The binder in this story covers a mostly helical patch, bordered by loops and a bit of strand, on a putative gamma-glutamylcyclotransferase from Hypericibacter. It is a 63-residue minibinder made of two helices joined by a loop.

Target sequence: MRLFFFGSLMDADLLRLVLDRDTSDIEHRAAEILGYERRRARNESFPIIVPTPGGRVEGRLVTGLTAEDVARIQWYESDDYALRPCVVKAGERRHDAQVFLATASLEDEGVAWEFDHWVAVEKTMCLSLAREIMSHYGQISSTELVERWPDMKARAMAQHFGEPAAQPVRRRAGARR

Starting binder: SERRRELEARLAEIEAEHKEVREAKNELIRRYGGKVDEAKFWSLEYRIVELTMQKLAVLAELR

Co-folded model of the target and the binder:
């Protein structure tokens, strides 16, 4: 199965956390989907893509996913997204793939979602949240996950801000060391 | 009842502040993008989460 990622799962650390395995066998290609723009989901740190004539969204065409990998990603995305067929462009070629499109449960915030902003500002907290989410994989249903989401988010934020500043301070947008 | 009217008034207050804080956060993102002051961004995000939890508590009592 080929998936097109346009949001936080483009990040290798998050993908590894969700898949709970070494992901060095997974292939990533720069790709784009036409006819969409990428926006923030309302009140969330993750994006949706919305139909937009003339728009384009850069992302990753990902291959080498196992059936278990796809099951983990679908559970992680919950009922907020649905997999749909799409066509993406990678280099000079078009490829059939699948993409997670927002359901009615996610609203457009009206603000662009930027991967560099997410990496620089939101990633560390989002990894803490994803770790808590995935600790429940195989133990609770998608319905229970949705019901617990506000509490999980509140706990992850409290843990993130309650921890001592024990690590080196990094510069925004390019901390390379 | 009196209690129900109090809860509905509280809900309206929470929703009004939620909207204001969300709009302030969105303006920071539009203006600064990846150069946003991280501490200011997170103070607004934290308040949004707090207001969400307060809203859910009120809704639970209204049932």
């Amino acid at each position: 199965m080929r998936l097109f990622f346009f949001g936080s799962l483009m990040d290798a650390d998050l993908l590894r956390l969700v898949l709970d395995r070494d992901t060095s066998d997974i292939e990533h290609r720069a790709a784009e989907i036409l006819g969409y723009e990428r926006r923030r989901a309302r009140n969330e740190s993750f994006p949706i893509i919305v139909p937009t004539p003339g728009g384009r969204v850069e992302g990753r065409l990902v291959t080498g996913l196992t059936a278990e990998d796809v099951a983990r990603i679908q559970w992680y995305e919950s009922d907020d997204y649905a997999l749909r067929p799409c066509v993406v462009k990678a280099g000079e070629r078009r490829h059939d793939a699948q993409v997670f499109l927002a359901t009615a449960s996610l609203e457009d915030e009206g603000v662009a979602w930027e991967f560099d902003h997410w990496v620089a500002v939101e990633k560390t907290m989002c990894l803490s949240l994803a770790r808590e989410i995935m600790s429940h994989y195989g133990q609770i249903s998608s319905t229970e996950l949705v019901e617990r989401w506000p509490d999980m988010k509140a706990r992850a934020m409290a843990q993130h801000f309650g921890e001592p500043a024990a690590q080196p301070v990094r510069r925004r947008a390019g901390a390379r060391r | 009842s009196e209690r129900r009217r109090e809860l509905e008034a509280r809900l309206a207050e929470i929703e009004a502040e939620h909207k204001e804080v969300r709009e302030a956060k969105n303006e920071l993102i539009r203006r600064y993008g990846g150069k946003v002051d991280e501490a200011k961004f997170w103070s607004l995000e934290y308040r949004i989460v707090e207001l969400t939890m307060q809203k859910l508590a009120v809704l639970a009592e209204l049932r």

The binder's first helix lay against the target's R40, R42, E109 and V111, and its loop passed over H117 and V121. Its second helix ran from there across the target's M125, M157 and F161 to P150.

All structures and binding outcomes here came from a prediction model, not from measurement. A script chose the substitutions, and each mutant was built on and compared with the best design so far, called the parent.

## Mutant 1: F41→P

For F41→P, the predicted call was much worse. In the parent, this second-helix phenylalanine rested against the target's H117, V121 and E122. The mutant could not be placed reliably on the target. Proline removes the aromatic ring and tends to disrupt helices, and either effect could have been responsible.

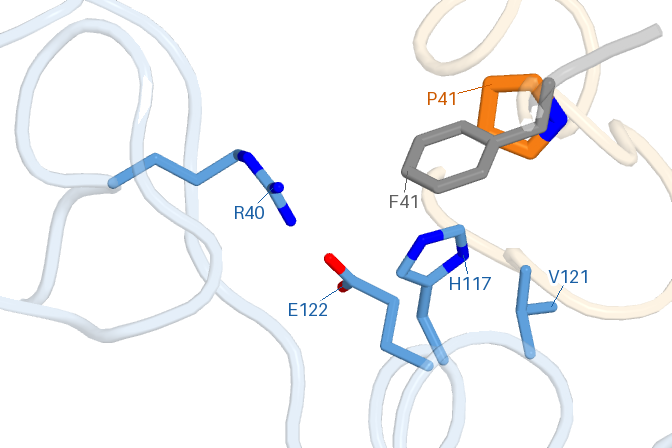
F41→P laid onto the parent's pose, with the old side chain in gray, the new one in orange and the target's R40, H117, V121 and E122 in blue. In every panel, a dashed line is a polar contact in that particular model; some don't hold up in repeat predictions, and the text doesn't count them.

## Mutant 2: V36→A/W42→R

With V36→A/W42→R, the binder ranked below the parent in predicted binding. Loop residue V36 had touched the target's V121. W42, on the second helix, had hydrogen-bonded to the backbone of that valine and lain against the target's E122, M125, M157 and F161. No dependable binding mode emerged for the mutant. Arginine seems a poor fit for such a greasy site, though the smaller residue at 36 may share the blame.

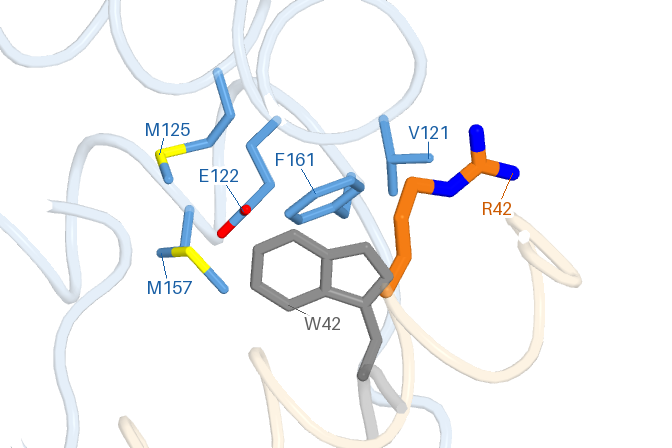
W42→R with the target's V121, E122, M125, M157 and F161.

## Mutant 3: G34→P

Introducing G34→P was predicted to improve binding. The loop glycine had only grazed the target's H117, whereas proline settled against the target's D116. Its ring adds surface and restricts the backbone, which may have steadied the loop. Although the binder's M53 lost contact with the target's D151, this mutant became the parent.

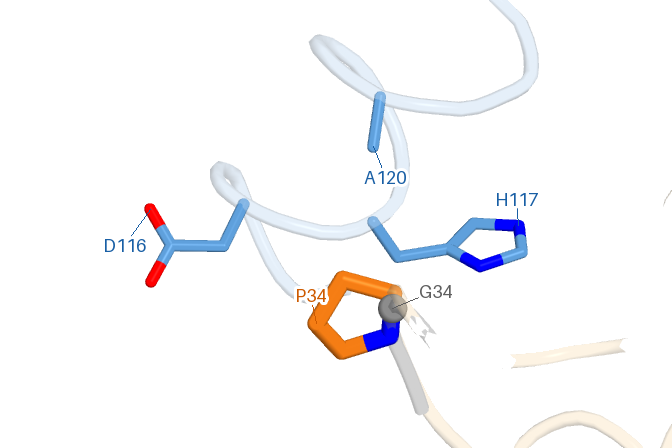
G34→P, the old binder laid onto the new pose, with the target's D116, H117 and A120.

## Mutant 4: T52→Y

Taken alone, T52→Y was expected to bind about as tightly as the parent. The threonine, on the second helix, had no consistent partner. The longer tyrosine hydrogen-bonded to the target's R171, which the binder's L56 now touched too. Contacts with this possibly mobile end of the target may be worth little, and the parent was kept.

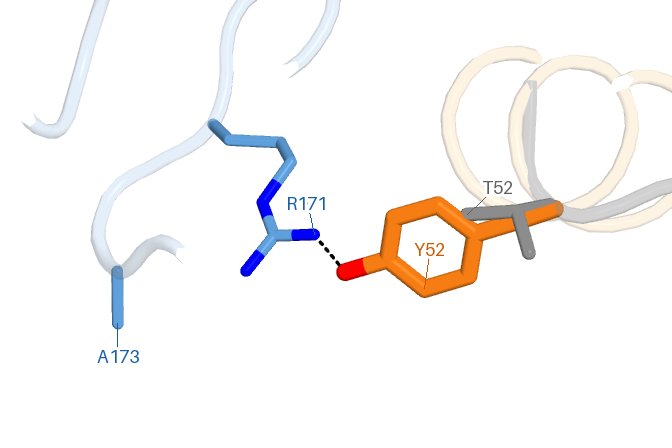
T52→Y, the old binder laid onto the new pose, with the target's R171 and A173.

## Mutant 5: H18→F/P34→G

Next came H18→F/P34→G, a looser binder than the parent by prediction. On the first helix, H18 had leaned on the target's N43, which phenylalanine hardly reached. The restored glycine gave up the contact with the target's D116 and only skimmed H117, A120 and V121. A new salt bridge from the binder's E45 to the target's R40 did not compensate. Given mutant 3, losing the proline probably mattered, although F18 may have contributed. The pair was dropped.

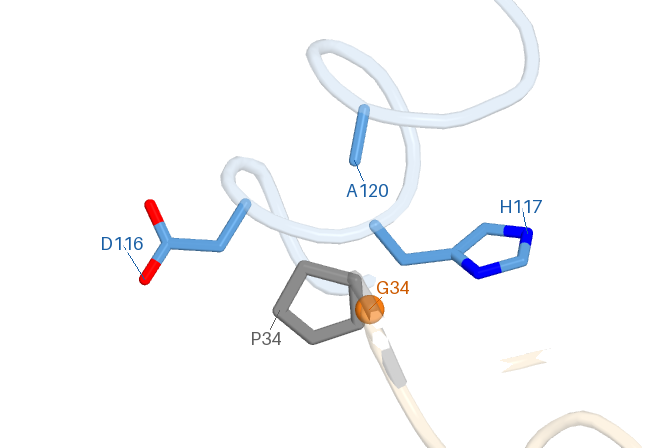
P34→G with the target's D116, H117 and A120.

## Mutant 6: I29→T/G33→D

I29→T/G33→D was predicted to be highly detrimental. I29, on the first helix, had lain against the target's R40, and loop residue G33 had made a backbone hydrogen bond to the target's H117. The mutant's position on the target was uncertain. Threonine offers less nonpolar surface, and aspartate may not suit a turn built around glycine, but the two effects could not be separated.

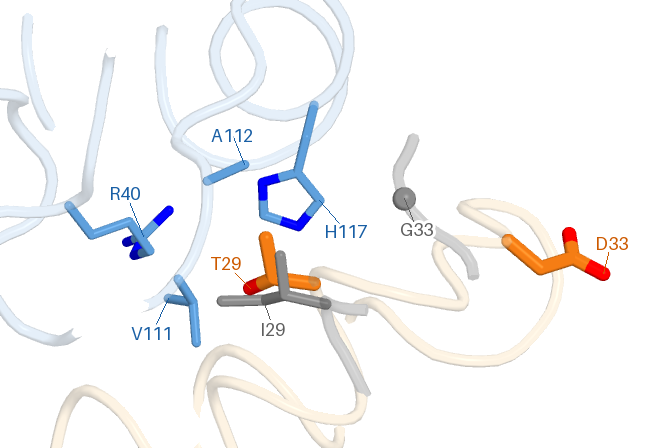
I29→T/G33→D with the target's R40, V111, A112 and H117.

## Mutant 7: H18→Q/K25→R

For H18→Q/K25→R, the predicted call was better. Glutamine kept only a faint version of the histidine's contact with the target's N43. Further along the first helix, K25 had merely sat near the like charge of the target's R40. Arginine still faced that charge, but it also lay against R40 and formed a salt bridge with the target's E109.

The binder's E45 gained a salt bridge to the target's R40, while its I48 and V49 lost contact with the target's N43 and K153, respectively. The arginine's broad, flat charged group is a plausible source of the gain, though neither substitution was tested alone. Both were carried forward in the new parent.

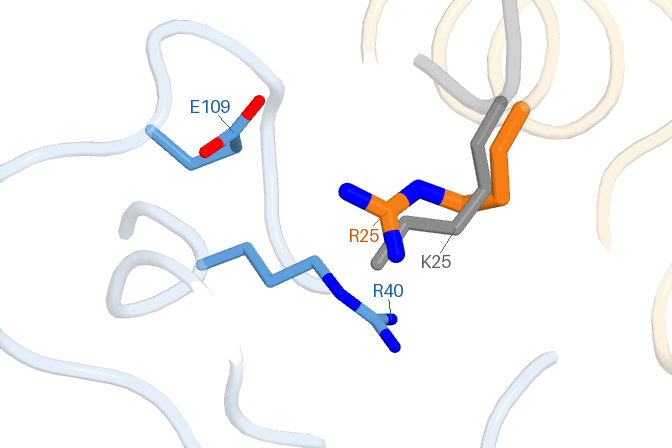
K25→R with the target's R40 and E109.

## Mutant 8: R25→T/V49→A

With R25→T/V49→A, the binder fell far below the parent in predicted binding. Threonine kept neither of the arginine's contacts with the target's R40 and E109. On the second helix, alanine scarcely reached the target's A154 and M157, where valine had fitted.

The binder shifted. Its Y46 picked up the target's A158, but its R30, P34 and E45 lost their respective contacts with the target's V111, H117 and R40. Shortening a side chain on each helix probably removed too much support.

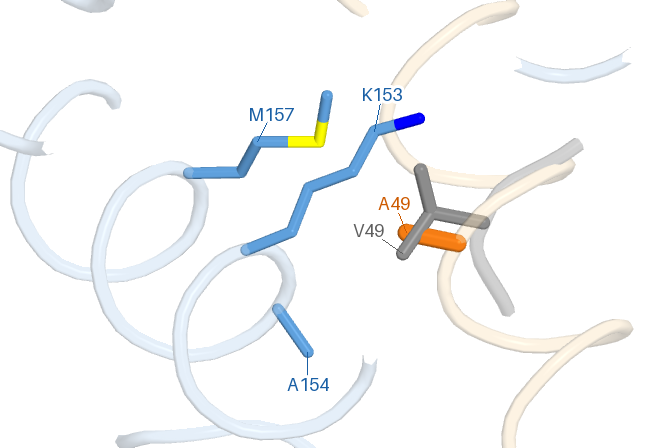
V49→A with the target's K153, A154 and M157.

## Mutant 9: E13→R/E61→D

Introducing E13→R/E61→D was expected to leave binding about the same. Neither position, one on each helix, held a lasting contact with the target before or after. That probably explains why even a charge reversal went unnoticed. The parent stayed.

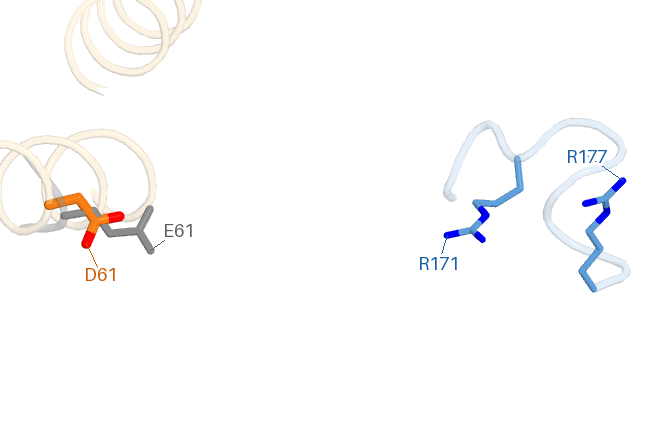
E61→D with the target's R171 and R177.

## Mutant 10: R3→M

On its own, R3→M was predicted to bind as tightly as the parent. At the start of the first helix, neither arginine nor methionine engaged the target consistently. The binder's V49 regained the target's K153, with no evident benefit, and the substitution was not kept.

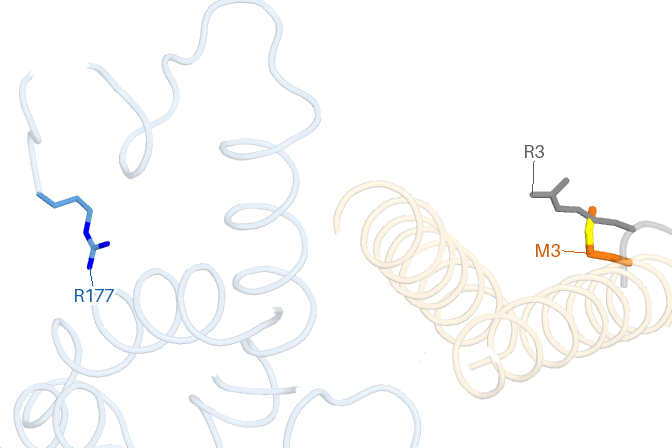
R3→M with the target's R177.

## Mutant 11: R22→Q/F41→H

R22→Q/F41→H gave a much looser binder in the model. R22, on the first helix, had lain against the target's R42 and E109 and formed a salt bridge with the latter. Glutamine traded all this for a hydrogen bond to the target's N43. The smaller, more polar histidine at 41 kept the target's V121 but lost H117 and E122.

The binder's P34 also left the target's H117, while its I48 and V49 regained the target's N43 and K153. Either substitution could explain the decline, and relief from the like charge of the target's R42 evidently did not offset it.

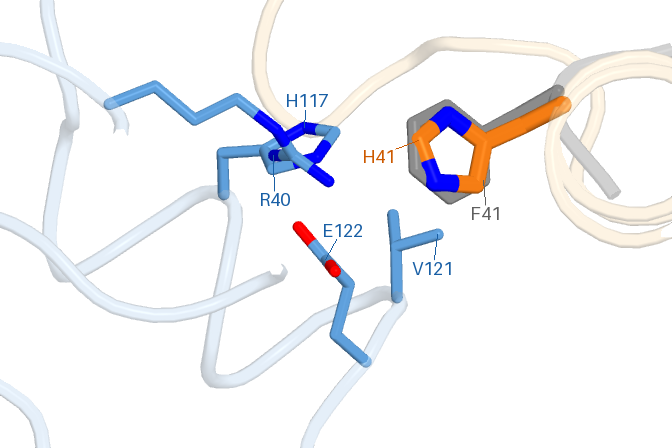
F41→H with the target's R40, H117, V121 and E122.

## Mutant 12: Y46→W

Y46→W was likely neutral for predicted binding. The second-helix tyrosine had touched the target's M157 and E163, and tryptophan kept both and added A158. The site seemed to accept either large aromatic ring without rewarding the extra bulk, so tyrosine stayed.

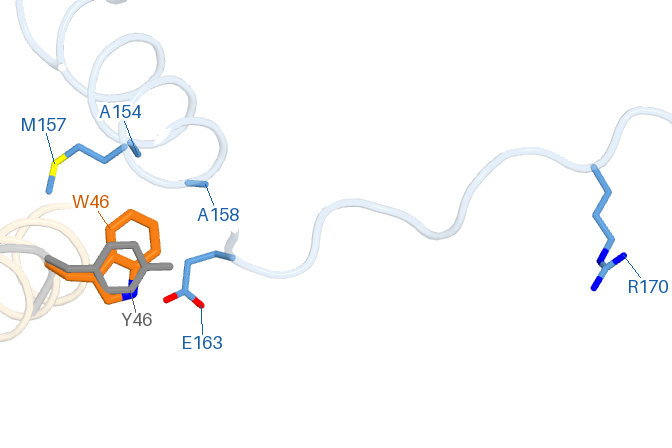
Y46→W with the target's A154, M157, A158, E163 and R170.

## Mutant 13: E45→K

For E45→K, the predicted call was much worse. This second-helix glutamate had formed a salt bridge with the target's R40 while sitting near the target's negatively charged E122. Lysine might have paired with E122, but the model found no convincing placement for the mutant. Most likely, replacing the salt bridge with another positive charge beside R40 cost too much.

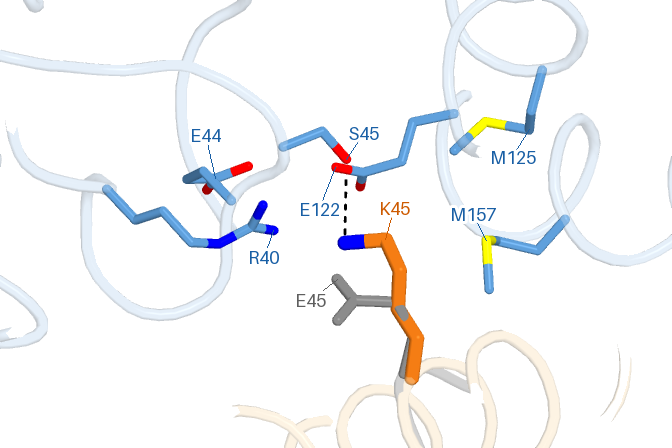
E45→K with the target's R40, E44, S45, E122, M125 and M157.

## Mutant 14: E50→F

With E50→F, the binder ranked alongside the parent in predicted binding. The second-helix glutamate had brushed the target's R170, and phenylalanine brushed A166 instead. The binder's Y46 gained a hydrogen bond to the backbone of the target's P164. Position 50 appeared too peripheral to matter much, and the parent was retained.

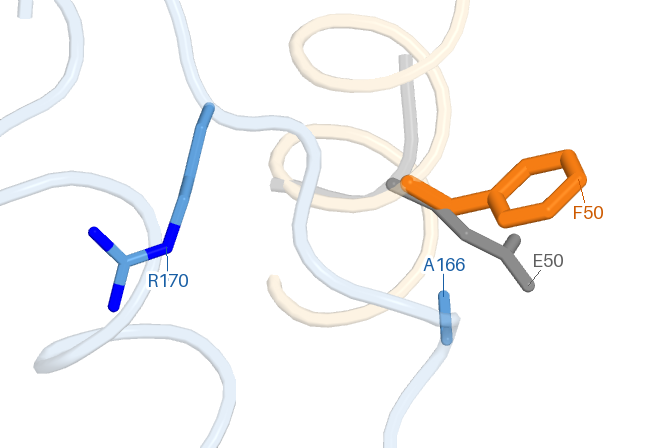
E50→F with the target's A166 and R170.

## Mutant 15: E38→F

Introducing E38→F was expected to make little difference to binding. Early in the second helix, glutamate had made only glancing contact with the target's A120 and V121. Phenylalanine sat against the target's V121 and F161, a reasonable hydrophobic match. The contacts do not explain why this brought no gain, and it was not carried forward.

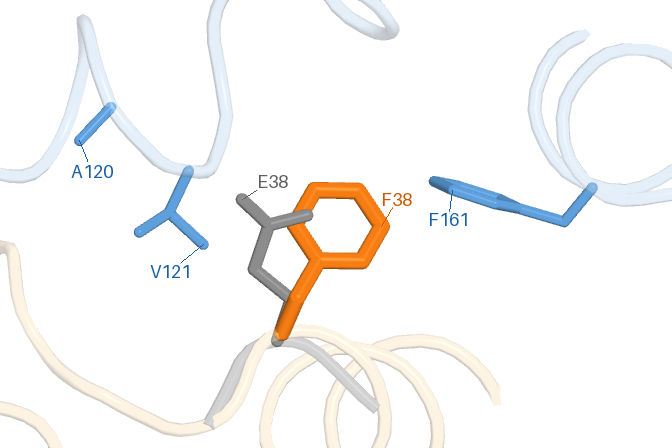
E38→F with the target's A120, V121 and F161.

## Mutant 16: R3→K

Taken alone, R3→K was predicted to match the parent. Lysine preserved the charge and, like arginine and methionine here, found no regular partner on the target. Arginine stayed.

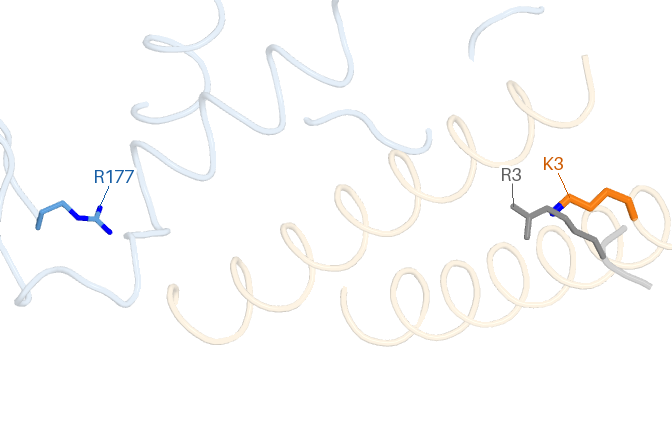
R3→K with the target's R177.

## Mutant 17: L56→I/E61→I

L56→I/E61→I gave a binder as tight as the parent in the model. Near the end of the second helix, isoleucine lost the leucine's contact with the target's P150, while position 61 remained unengaged. The P150 contact therefore looked dispensable, and the parent stood.

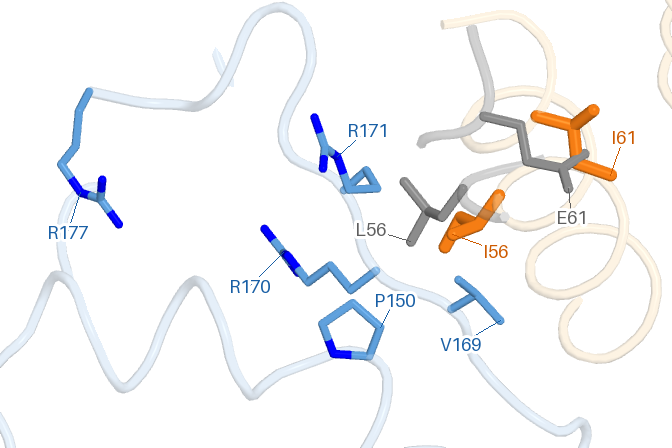
L56→I/E61→I with the target's P150, V169, R170, R171 and R177.

## What this target wants

The best design was mutant 7, which differed from the start by H18→Q/K25→R/G34→P. It had a confidently modelled interface and was predicted to bind far better than the starting binder.

Final binder: SERRRELEARLAEIEAEQKEVREARNELIRRYGPKVDEAKFWSLEYRIVELTMQKLAVLAELR

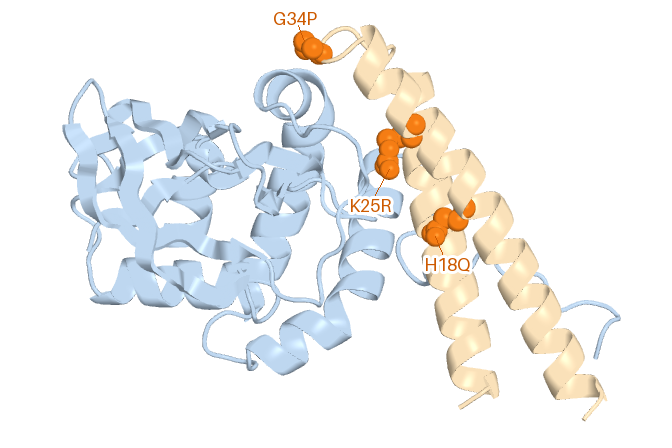
The final complex, with the target in pale blue, the binder in pale orange and the side chains that differ from the start as orange spheres.

The predictions favored a hydrophobic center on the binder's second helix, with F41 against the target's H117 and V121, W42 against M125, M157 and F161, and V49 against A154 and M157. Position 46 accepted tyrosine or tryptophan. Beside that center, they favored a network of charges, with the binder's R22 and R25 pairing with the target's E109 and the binder's E45 with the target's R40. The best design also kept a nonpolar I29 against the target's R40 and V111, and in the loop it had G33 bonded to the target's H117, P34 against D116 and V36 against V121.

The clearest things to avoid were proline at binder position 41 and lysine at 45, and proline was preferable to glycine at 34. Mutants that shrank or added polarity to the hydrophobic contacts, or removed the arginines at 22 or 25, also fared poorly, though those changes came in pairs. Extra contacts from positions 38, 46 and 52 brought no predicted gain, and the substitutions tried at 3, 13, 50, 56 and 61 made little difference.